The target was an HMA (heavy-metal-associated) domain-containing protein from an endosymbiont of Galathealinum brachiosum, and the sequence used may be just one domain of it. The site was a face of beta strands and its edges, with exposed aromatic side chains among several acidic ones. The binder was an antibody Fv, numbered sequentially along each chain.

Target sequence: MSEQHYFRINGLNDESCVLKIEKALQAKSGVESFEIDFESEMAFIKSELSAEEISRVIDKEGYNAILIPE

Starting Fv: VH: QVQLVESGGVVVQPGGSLRLSCAASGFTFSDKAMHWVRQAPGKGLEWVSLISGDGSDTHYSDSVKGRFTISRDNSKNSLYLQMNSLRTEDTALYYCAKQKSRTNGEDRFDAWGQGTLVTVSS VL: QSVLTQPPSASGTPGQRVTISCSGSSANIGSNFVNWYQHLPGTAPKLLIYSNKVRPSGVPDRFSGSKSGTSASLAISGLQSEDEADYYCAAEDNSKNVVFGGGTKLTVL

A model of the two together, with the target as the first chain:
Amino acid sequence: MSEQHYFRINGLNDESCVLKIEKALQAKSGVESFEIDFESEMAFIKSELSAEEISRVIDKEGYNAILIPE
Amino acid sequence: QVQLVESGGVVVQPGGSLRLSCAASGFTFSDKAMHWVRQAPGKGLEWVSLISGDGSDTHYSDSVKGRFTISRDNSKNSLYLQMNSLRTEDTALYYCAKQKSRTNGEDRFDAWGQGTLVTVSS
Amino acid sequence: QSVLTQPPSASGTPGQRVTISCSGSSANIGSNFVNWYQHLPGTAPKLLIYSNKVRPSGVPDRFSGSKSGTSASLAISGLQSEDEADYYCAAEDNSKNVVFGGGTKLTVL
């Protein structure tokens, strides 16, 4: 069952940052959909994966993903 | 600044055909999925179709599937909608809309054109 | 009949708070993010709220969105005359189609 997660992502300085994170999420099994929103510095992710698993994907790319609770 | 300009809306007979165009500027066109959304007189917004940034994936609402074909020419920054076998219920203002996300994220239309009016009438 | 159900109209006086509901199913709102559009007749629609509750730049903070289960709500506090418009909710369904609500015409009295 997919859940919706919100993350703040520190370090989104330009579009190349967004592309790296998008590529990593697109490659990850269990991520159903995502948007990395440069304007708000947020990620909106629908996934079977836990928030912790998703944050590890983003963190592995060199960014700091902070879960925003509902 | 993002601009989307639709053209091609005219009065046509039922059973006829028409091609709409949308000229895009102010963003990397090939990075963004594009959509057509329409509004019949006195009615609400109805999603019509989408095409992915590279043109490889298309999707259609049930109301137009088999009659309409969405396409794009990324070298011309242009989106198209070929409408065949037109019906009176296809009468609407047709909007070109840009998806906010550059990937397969959820459909959010952060830029819209002013629309082009298609009237299907005898 | 629209896939998402909105009241066809709403009204309020300046300064009041108005809410607009949007009801769907597990196959759309229940599984996917909700977006809201403001449509002033004669103009292009405008993205008002996305991802259930996020305001784009330039949208006043008196607009807010929320989602619970298979329903979403748009709230407008401190109602102003320029808020008179049509409001639409939208979401993807599980087939990647976009579905809209029928729209709510908001009148500012």

All structures and binding effects here were computed, and would have to be confirmed by experiment.

In the starting model, CDR-H3 supplied salt bridges: VH K100 to target D37 and E39, VH R102 to target E22, and VH R108 to target E35. VL gathered around target Q4, Y6, F44 and K46. This Fv was the first baseline, and each design was built on the best one so far and compared with it.

VL N52D, in CDR-L2, was predicted to improve binding. The asparagine had hydrogen-bonded to target Q4 and Y6. The aspartate kept only the bond to Y6 but also packed against it, while VL S51 lost its backbone bond to that residue. A carboxylate is a strong acceptor for a tyrosine hydroxyl, so one well-placed bond may have outweighed those lost. This design became the baseline.

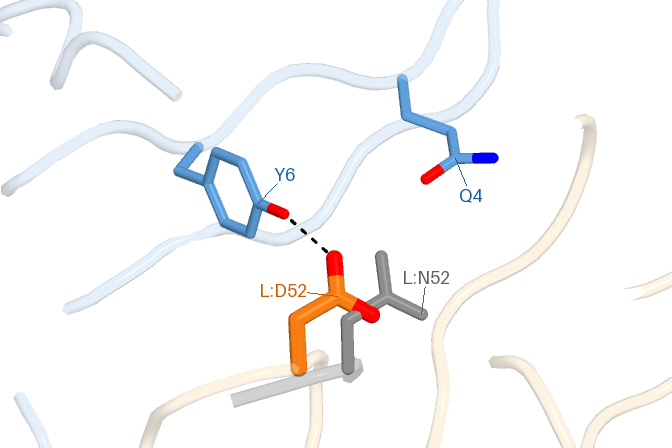
VL N52D beside target Q4 and Y6, with the old side chain in gray, the new one in orange and target residues in blue. Here and below, any dashes link polar atoms that lie close in one sampled model; a bond that most other predictions lack is treated as absent in the text.

VH T103Y, in CDR-H3, was computed to be unfavorable. The threonine had made no stable contact with the target, and the tyrosine design could not be placed with confidence, so the contacts offered no explanation. The baseline stood.

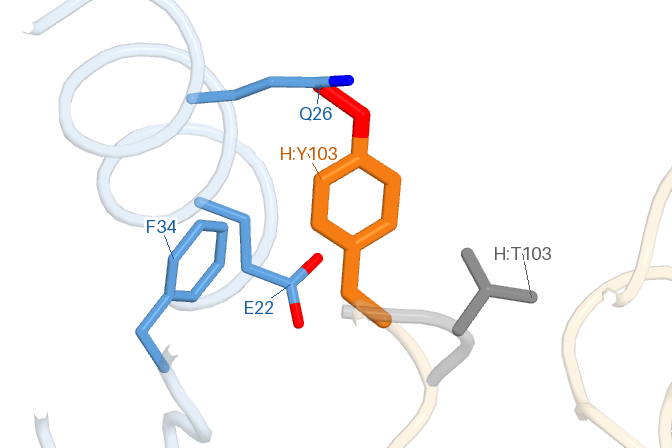
VH T103Y with target E22, Q26 and F34.

With VL S57A, the modelled interface deteriorated. This CDR-L2 serine had hydrogen-bonded through its backbone to target E39, whereas alanine held no lasting contact. Alanine has the same backbone groups, so the serine side chain may have helped position the loop. The serine was retained.

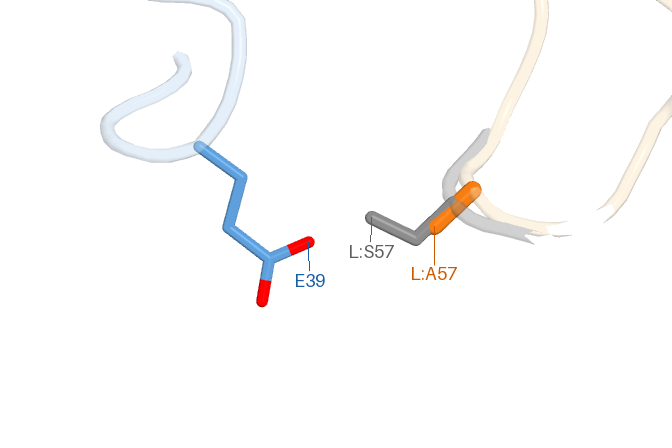
VL S57A and target E39.

VL K53R was expected to reduce affinity. Both CDR-L2 side chains lay against target Y6, but only lysine also hydrogen-bonded to the backbone of target P69. The charge was unchanged, which suggested that lysine's reach and compact tip suited this spot better than a broad guanidinium group. Lysine stayed.

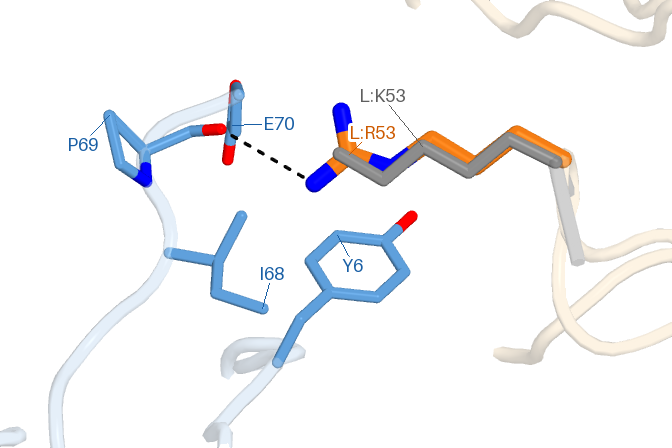
VL K53R near target Y6, I68, P69 and E70.

Together, VH E106F, VL S31G and VL D52N were predicted to be strongly deleterious. In the baseline, VH E106 in CDR-H3 had only grazed target S33 and K46, VL S31 in CDR-L1 had made a backbone hydrogen bond to target Q4, and VL D52 had engaged target Y6. The design gave no reliable pose, and the loss could not be assigned to any one replacement. None was carried forward.

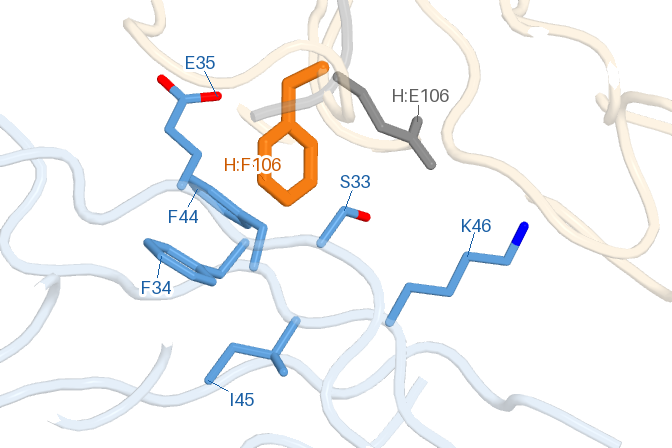
VH E106F with target S33, F34, E35, F44 and K46.

VL F33S was predicted to impair binding severely. The CDR-L1 phenylalanine had packed against target Q4, Y6 and F44, and with serine the binding mode became uncertain. A small polar side chain probably could not cover the aromatic surface that the ring had buried. The replacement was dropped.

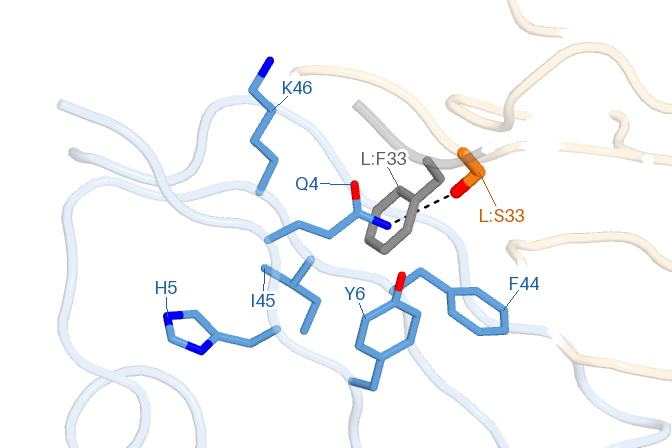
VL F33S facing target Q4, Y6, F44 and K46.

For VL S51Q, the computed effect was highly unfavorable. Serine at this CDR-L2 position had rested against target F44, and no trustworthy complex emerged with glutamine. The longer side chain may have been too much for the space beside the ring. The baseline was unchanged.

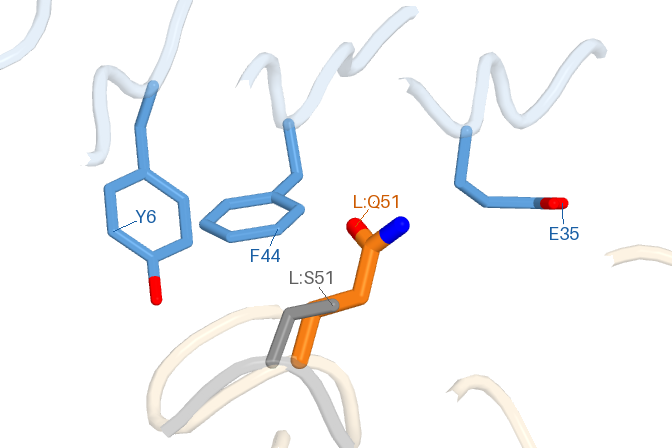
VL S51Q among target Y6, E35 and F44.

The combination of VL S26D, D52L and S57G was expected to reduce affinity sharply. VL S26 in CDR-L1 had no regular target partner, but VL D52 and S57 had hydrogen-bonded to target Y6 and E39. Leucine cannot reproduce the aspartate's side-chain bond, which made it a plausible cause. With several replacements and an unresolved pose, this remained a guess, and all were discarded.

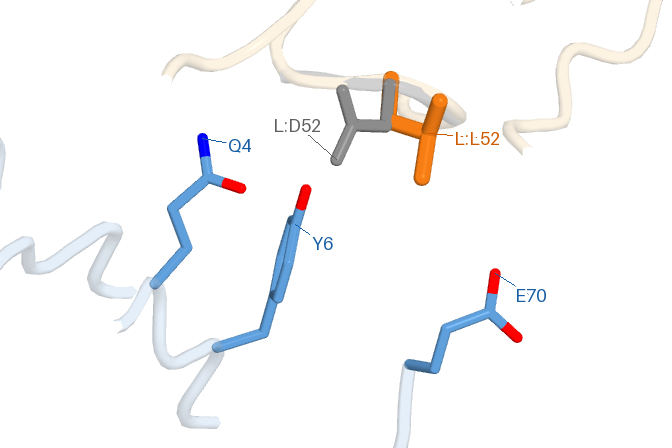
VL D52L with target Q4, Y6 and E70.

VL D52W was also predicted to be highly deleterious. The aspartate had both bonded to and packed against target Y6, while the tryptophan design had no dependable placement. An indole is bulky and a poor hydrogen-bond acceptor, so the position appeared to need a small acceptor more than extra surface. Aspartate was kept.

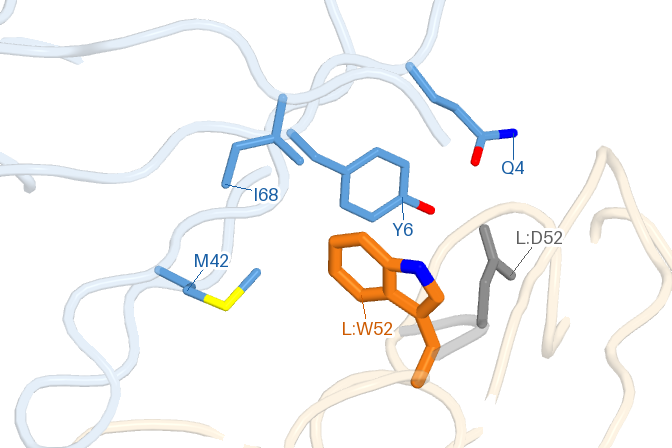
VL D52W near target Q4, Y6, M42 and I68.

With VH K100S, VH N104F and VL S31Q, the modelled interface deteriorated. The Fv took up a different pose. In CDR-H3, the salt bridges from VH K100 to target D37 and E39 gave way to a glancing contact with E39, and VH F104 did not maintain the asparagine's packing on target F34. VL Q31 lay against target S33, where serine had bonded to target Q4. Removing a positive charge beside acidic residues may have contributed, but the effects could not be separated. The design was set aside.

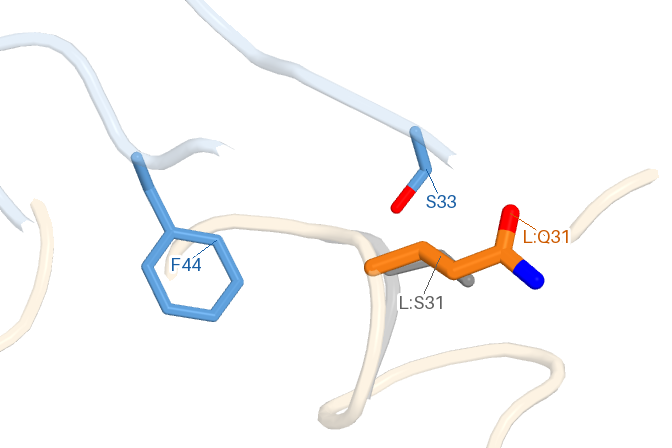
VL S31Q with target S33 and F44, the baseline Fv being laid onto the new pose.

VH N104Q alone was predicted to impair binding. The asparagine had packed against target F34, and the glutamine design could not be positioned reliably. Since the amide was preserved, the extra methylene may have fitted the loop poorly. Asparagine remained.

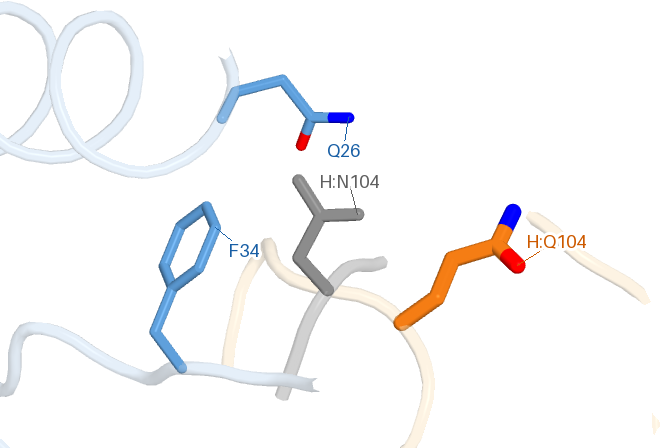
VH N104Q with target Q26 and F34, the variant being laid onto the baseline pose.

VH S56G, VH E106F and VL S51N together were expected to enhance affinity. VH position 56, in CDR-H2, had no steady contact before or after. VH F106 packed across target S33, F34, E35 and F44, replacing a glutamate that had hardly reached this acidic face. VL N51 kept the contact with target F44 and added a hydrogen bond to target E35, although VL Y50 no longer packed on F44. Asparagine is shorter than the glutamine tried earlier and may have fitted more easily. The credit could not be divided, and all three replacements entered the baseline.

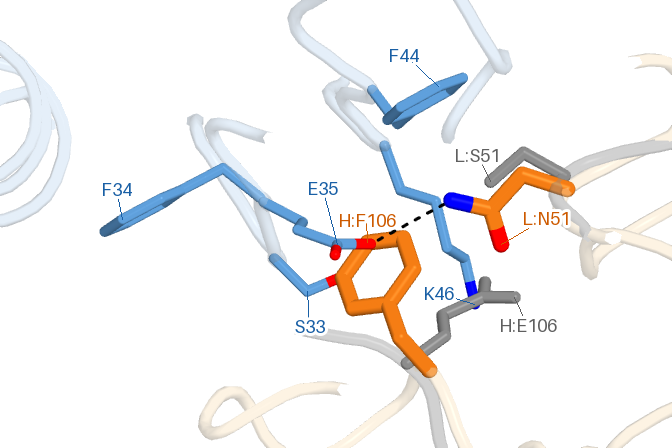
VL S51N and VH E106F with target S33, F34, E35, F44 and K46.

On this baseline, VH T103Y was predicted to be strongly beneficial. Threonine had just brushed target F34 and E35. Tyrosine packed against target E22, F34, E35 and I36 and hydrogen-bonded to E22, and VH S101 gained a bond to target E35. The ring seemed to fill the edge between strand and helix while its hydroxyl reached the acid. The same replacement had been unfavorable earlier, so its benefit apparently depended on the intervening changes, perhaps because VH F106 steadied the loop. This design became the baseline.

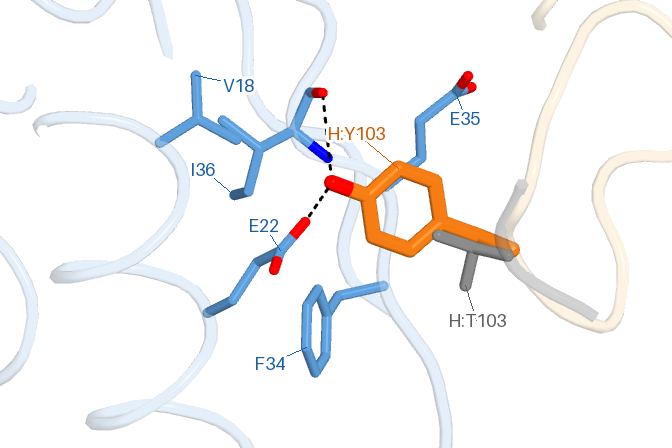
VH T103Y with target V18, E22, F34, E35 and I36.

The reversion VL D52N was computed to be very unfavorable. Aspartate had still bonded to and packed against target Y6, and asparagine left the pose in doubt. The two are nearly the same size, which pointed to the carboxylate as the useful feature. This reversion may also have harmed the earlier combination containing VH E106F. Aspartate stayed.

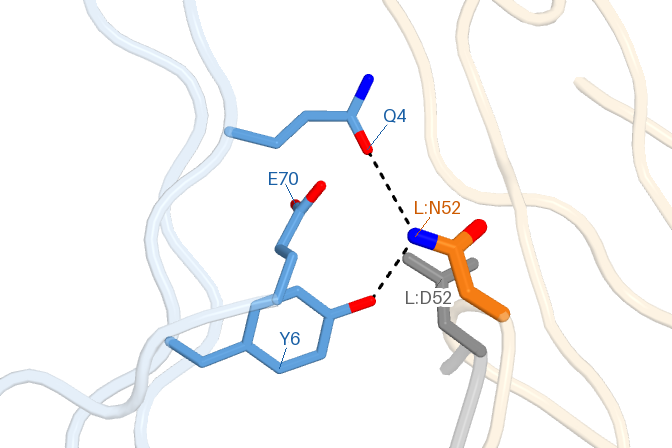
VL D52N beside target Q4, Y6 and E70.

With VL N32Q, in CDR-L1, the modelled interface deteriorated markedly. Either amide made only marginal contact with target Q4 and K46. The losses lay elsewhere: VH F106 stopped packing on target S33, VL Y50 stopped packing on target D37, and VL S57 lost its bond to target E39. The longer side chain may have shifted how the Fv sat, though its own contacts did not show why. It was not adopted.

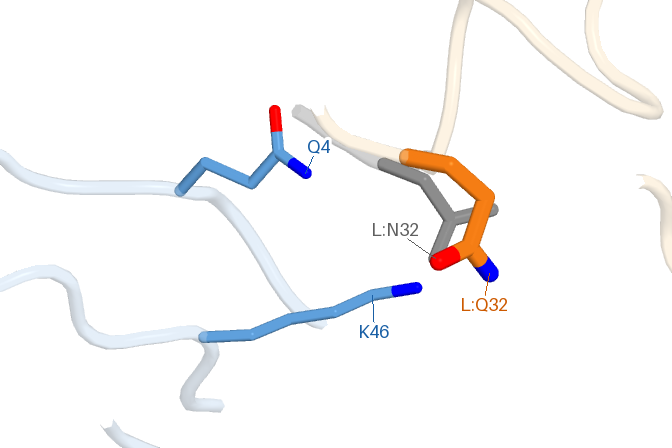
VL N32Q with target Q4 and K46.

VH Y103I was expected to reduce affinity greatly. Isoleucine packed only against target F34, giving up the tyrosine's wider contacts and its hydrogen bond to target E22. VH S101 also lost its bond to target E35, and a salt bridge gained between VH K100 and target E39 did not compensate. Hydrophobicity alone seemed insufficient without the ring's reach and hydroxyl, and tyrosine was retained.

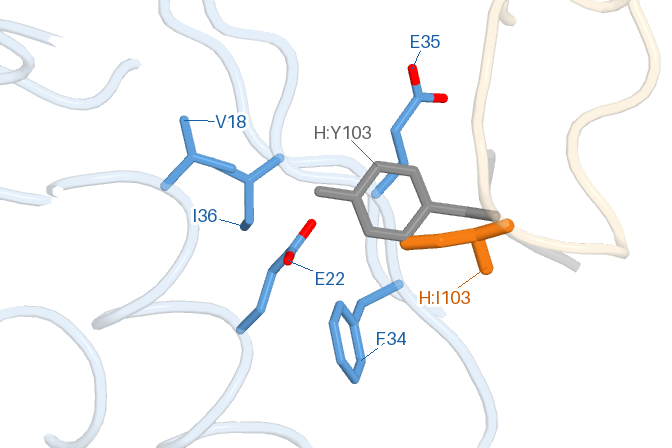
VH Y103I with target V18, E22, F34, E35 and I36.

For VH F106V, the prediction was a severe impairment of binding. Valine held none of the phenylalanine's contacts with target S33, F34, E35 and F44. VH S101 also lost its bond to target E35, while VH R102 lost its salt bridge to target E22 and VH Y103 its packing there. These wider losses supported the idea that the ring anchored CDR-H3. The baseline stood.

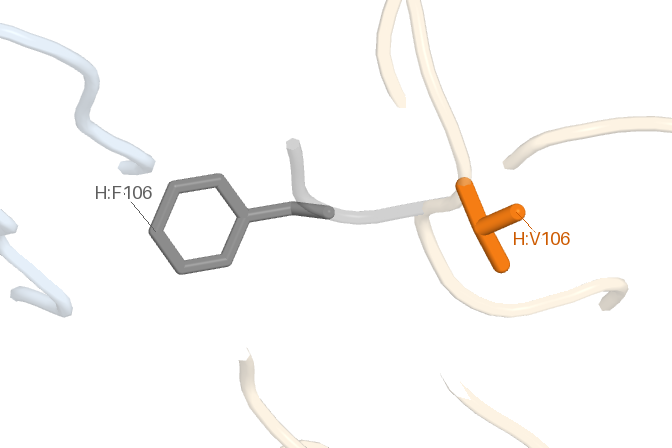
VH F106V, with the baseline Fv laid onto the new pose.

Combining VL F33L, K53R and S57R was predicted to be highly deleterious. The original residues had supplied packing on target Q4, Y6 and F44 and hydrogen bonds to target P69 and E39. No convincing pose was obtained for the design. VL K53R had been unfavorable alone, but its share here was unknown, and none of the replacements was kept.

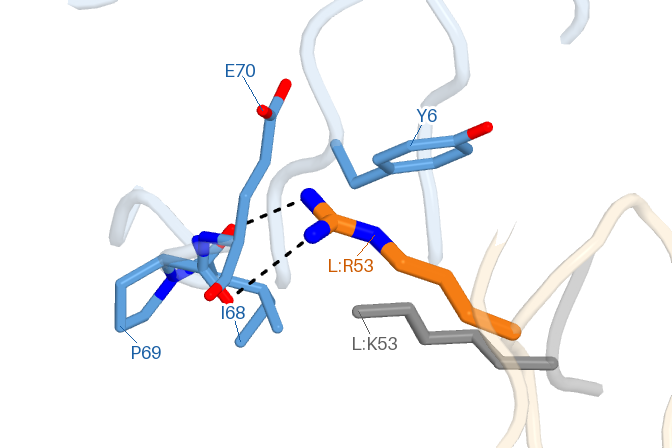
VL K53R near target Y6, I68, P69 and E70.

The best design overall carried VH S56G, T103Y and E106F with VL S51N and N52D. Its interface was modelled with confidence, and it was predicted to bind far better than the starting Fv.

Final Fv: VH: QVQLVESGGVVVQPGGSLRLSCAASGFTFSDKAMHWVRQAPGKGLEWVSLISGDGGDTHYSDSVKGRFTISRDNSKNSLYLQMNSLRTEDTALYYCAKQKSRYNGFDRFDAWGQGTLVTVSS VL: QSVLTQPPSASGTPGQRVTISCSGSSANIGSNFVNWYQHLPGTAPKLLIYNDKVRPSGVPDRFSGSKSGTSASLAISGLQSEDEADYYCAAEDNSKNVVFGGGTKLTVL

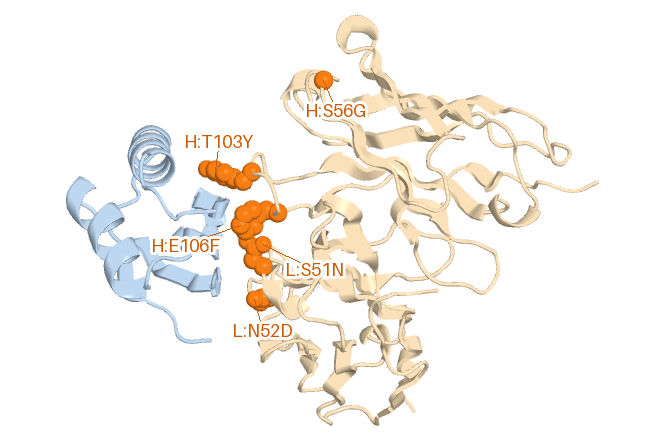
The whole final complex, with the target in pale blue, the Fv in pale orange and side chains that differ from the start as orange spheres.

The predictions favored aromatic rings laid across the target's strands. VL F33 covered target Q4, Y6 and F44, and VH F106 covered target S33 to E35 and F44. With that phenylalanine present, VH Y103 reached target I36 and hydrogen-bonded to target E22.

Around these rings, the models favored precisely sized polar groups: an aspartate at VL 52 for target Y6, a lysine at VL 53 for the target P69 backbone, and a serine at VL 57, whose backbone met target E39. The target's acids were paired with cations and hydrogen-bond donors, namely VH R102 for E15 and E22, VH R108, VH S101 and VL N51 for E35, and VL Y50 for D37. These pairings were features of the best model and were not tested singly.

The predictions argued against replacing the rings with smaller side chains, giving up the carboxylate at VL 52, or placing glutamine at VL 32, VL 51 or VH 104. They also favored retesting a rejected replacement once its neighbors had changed.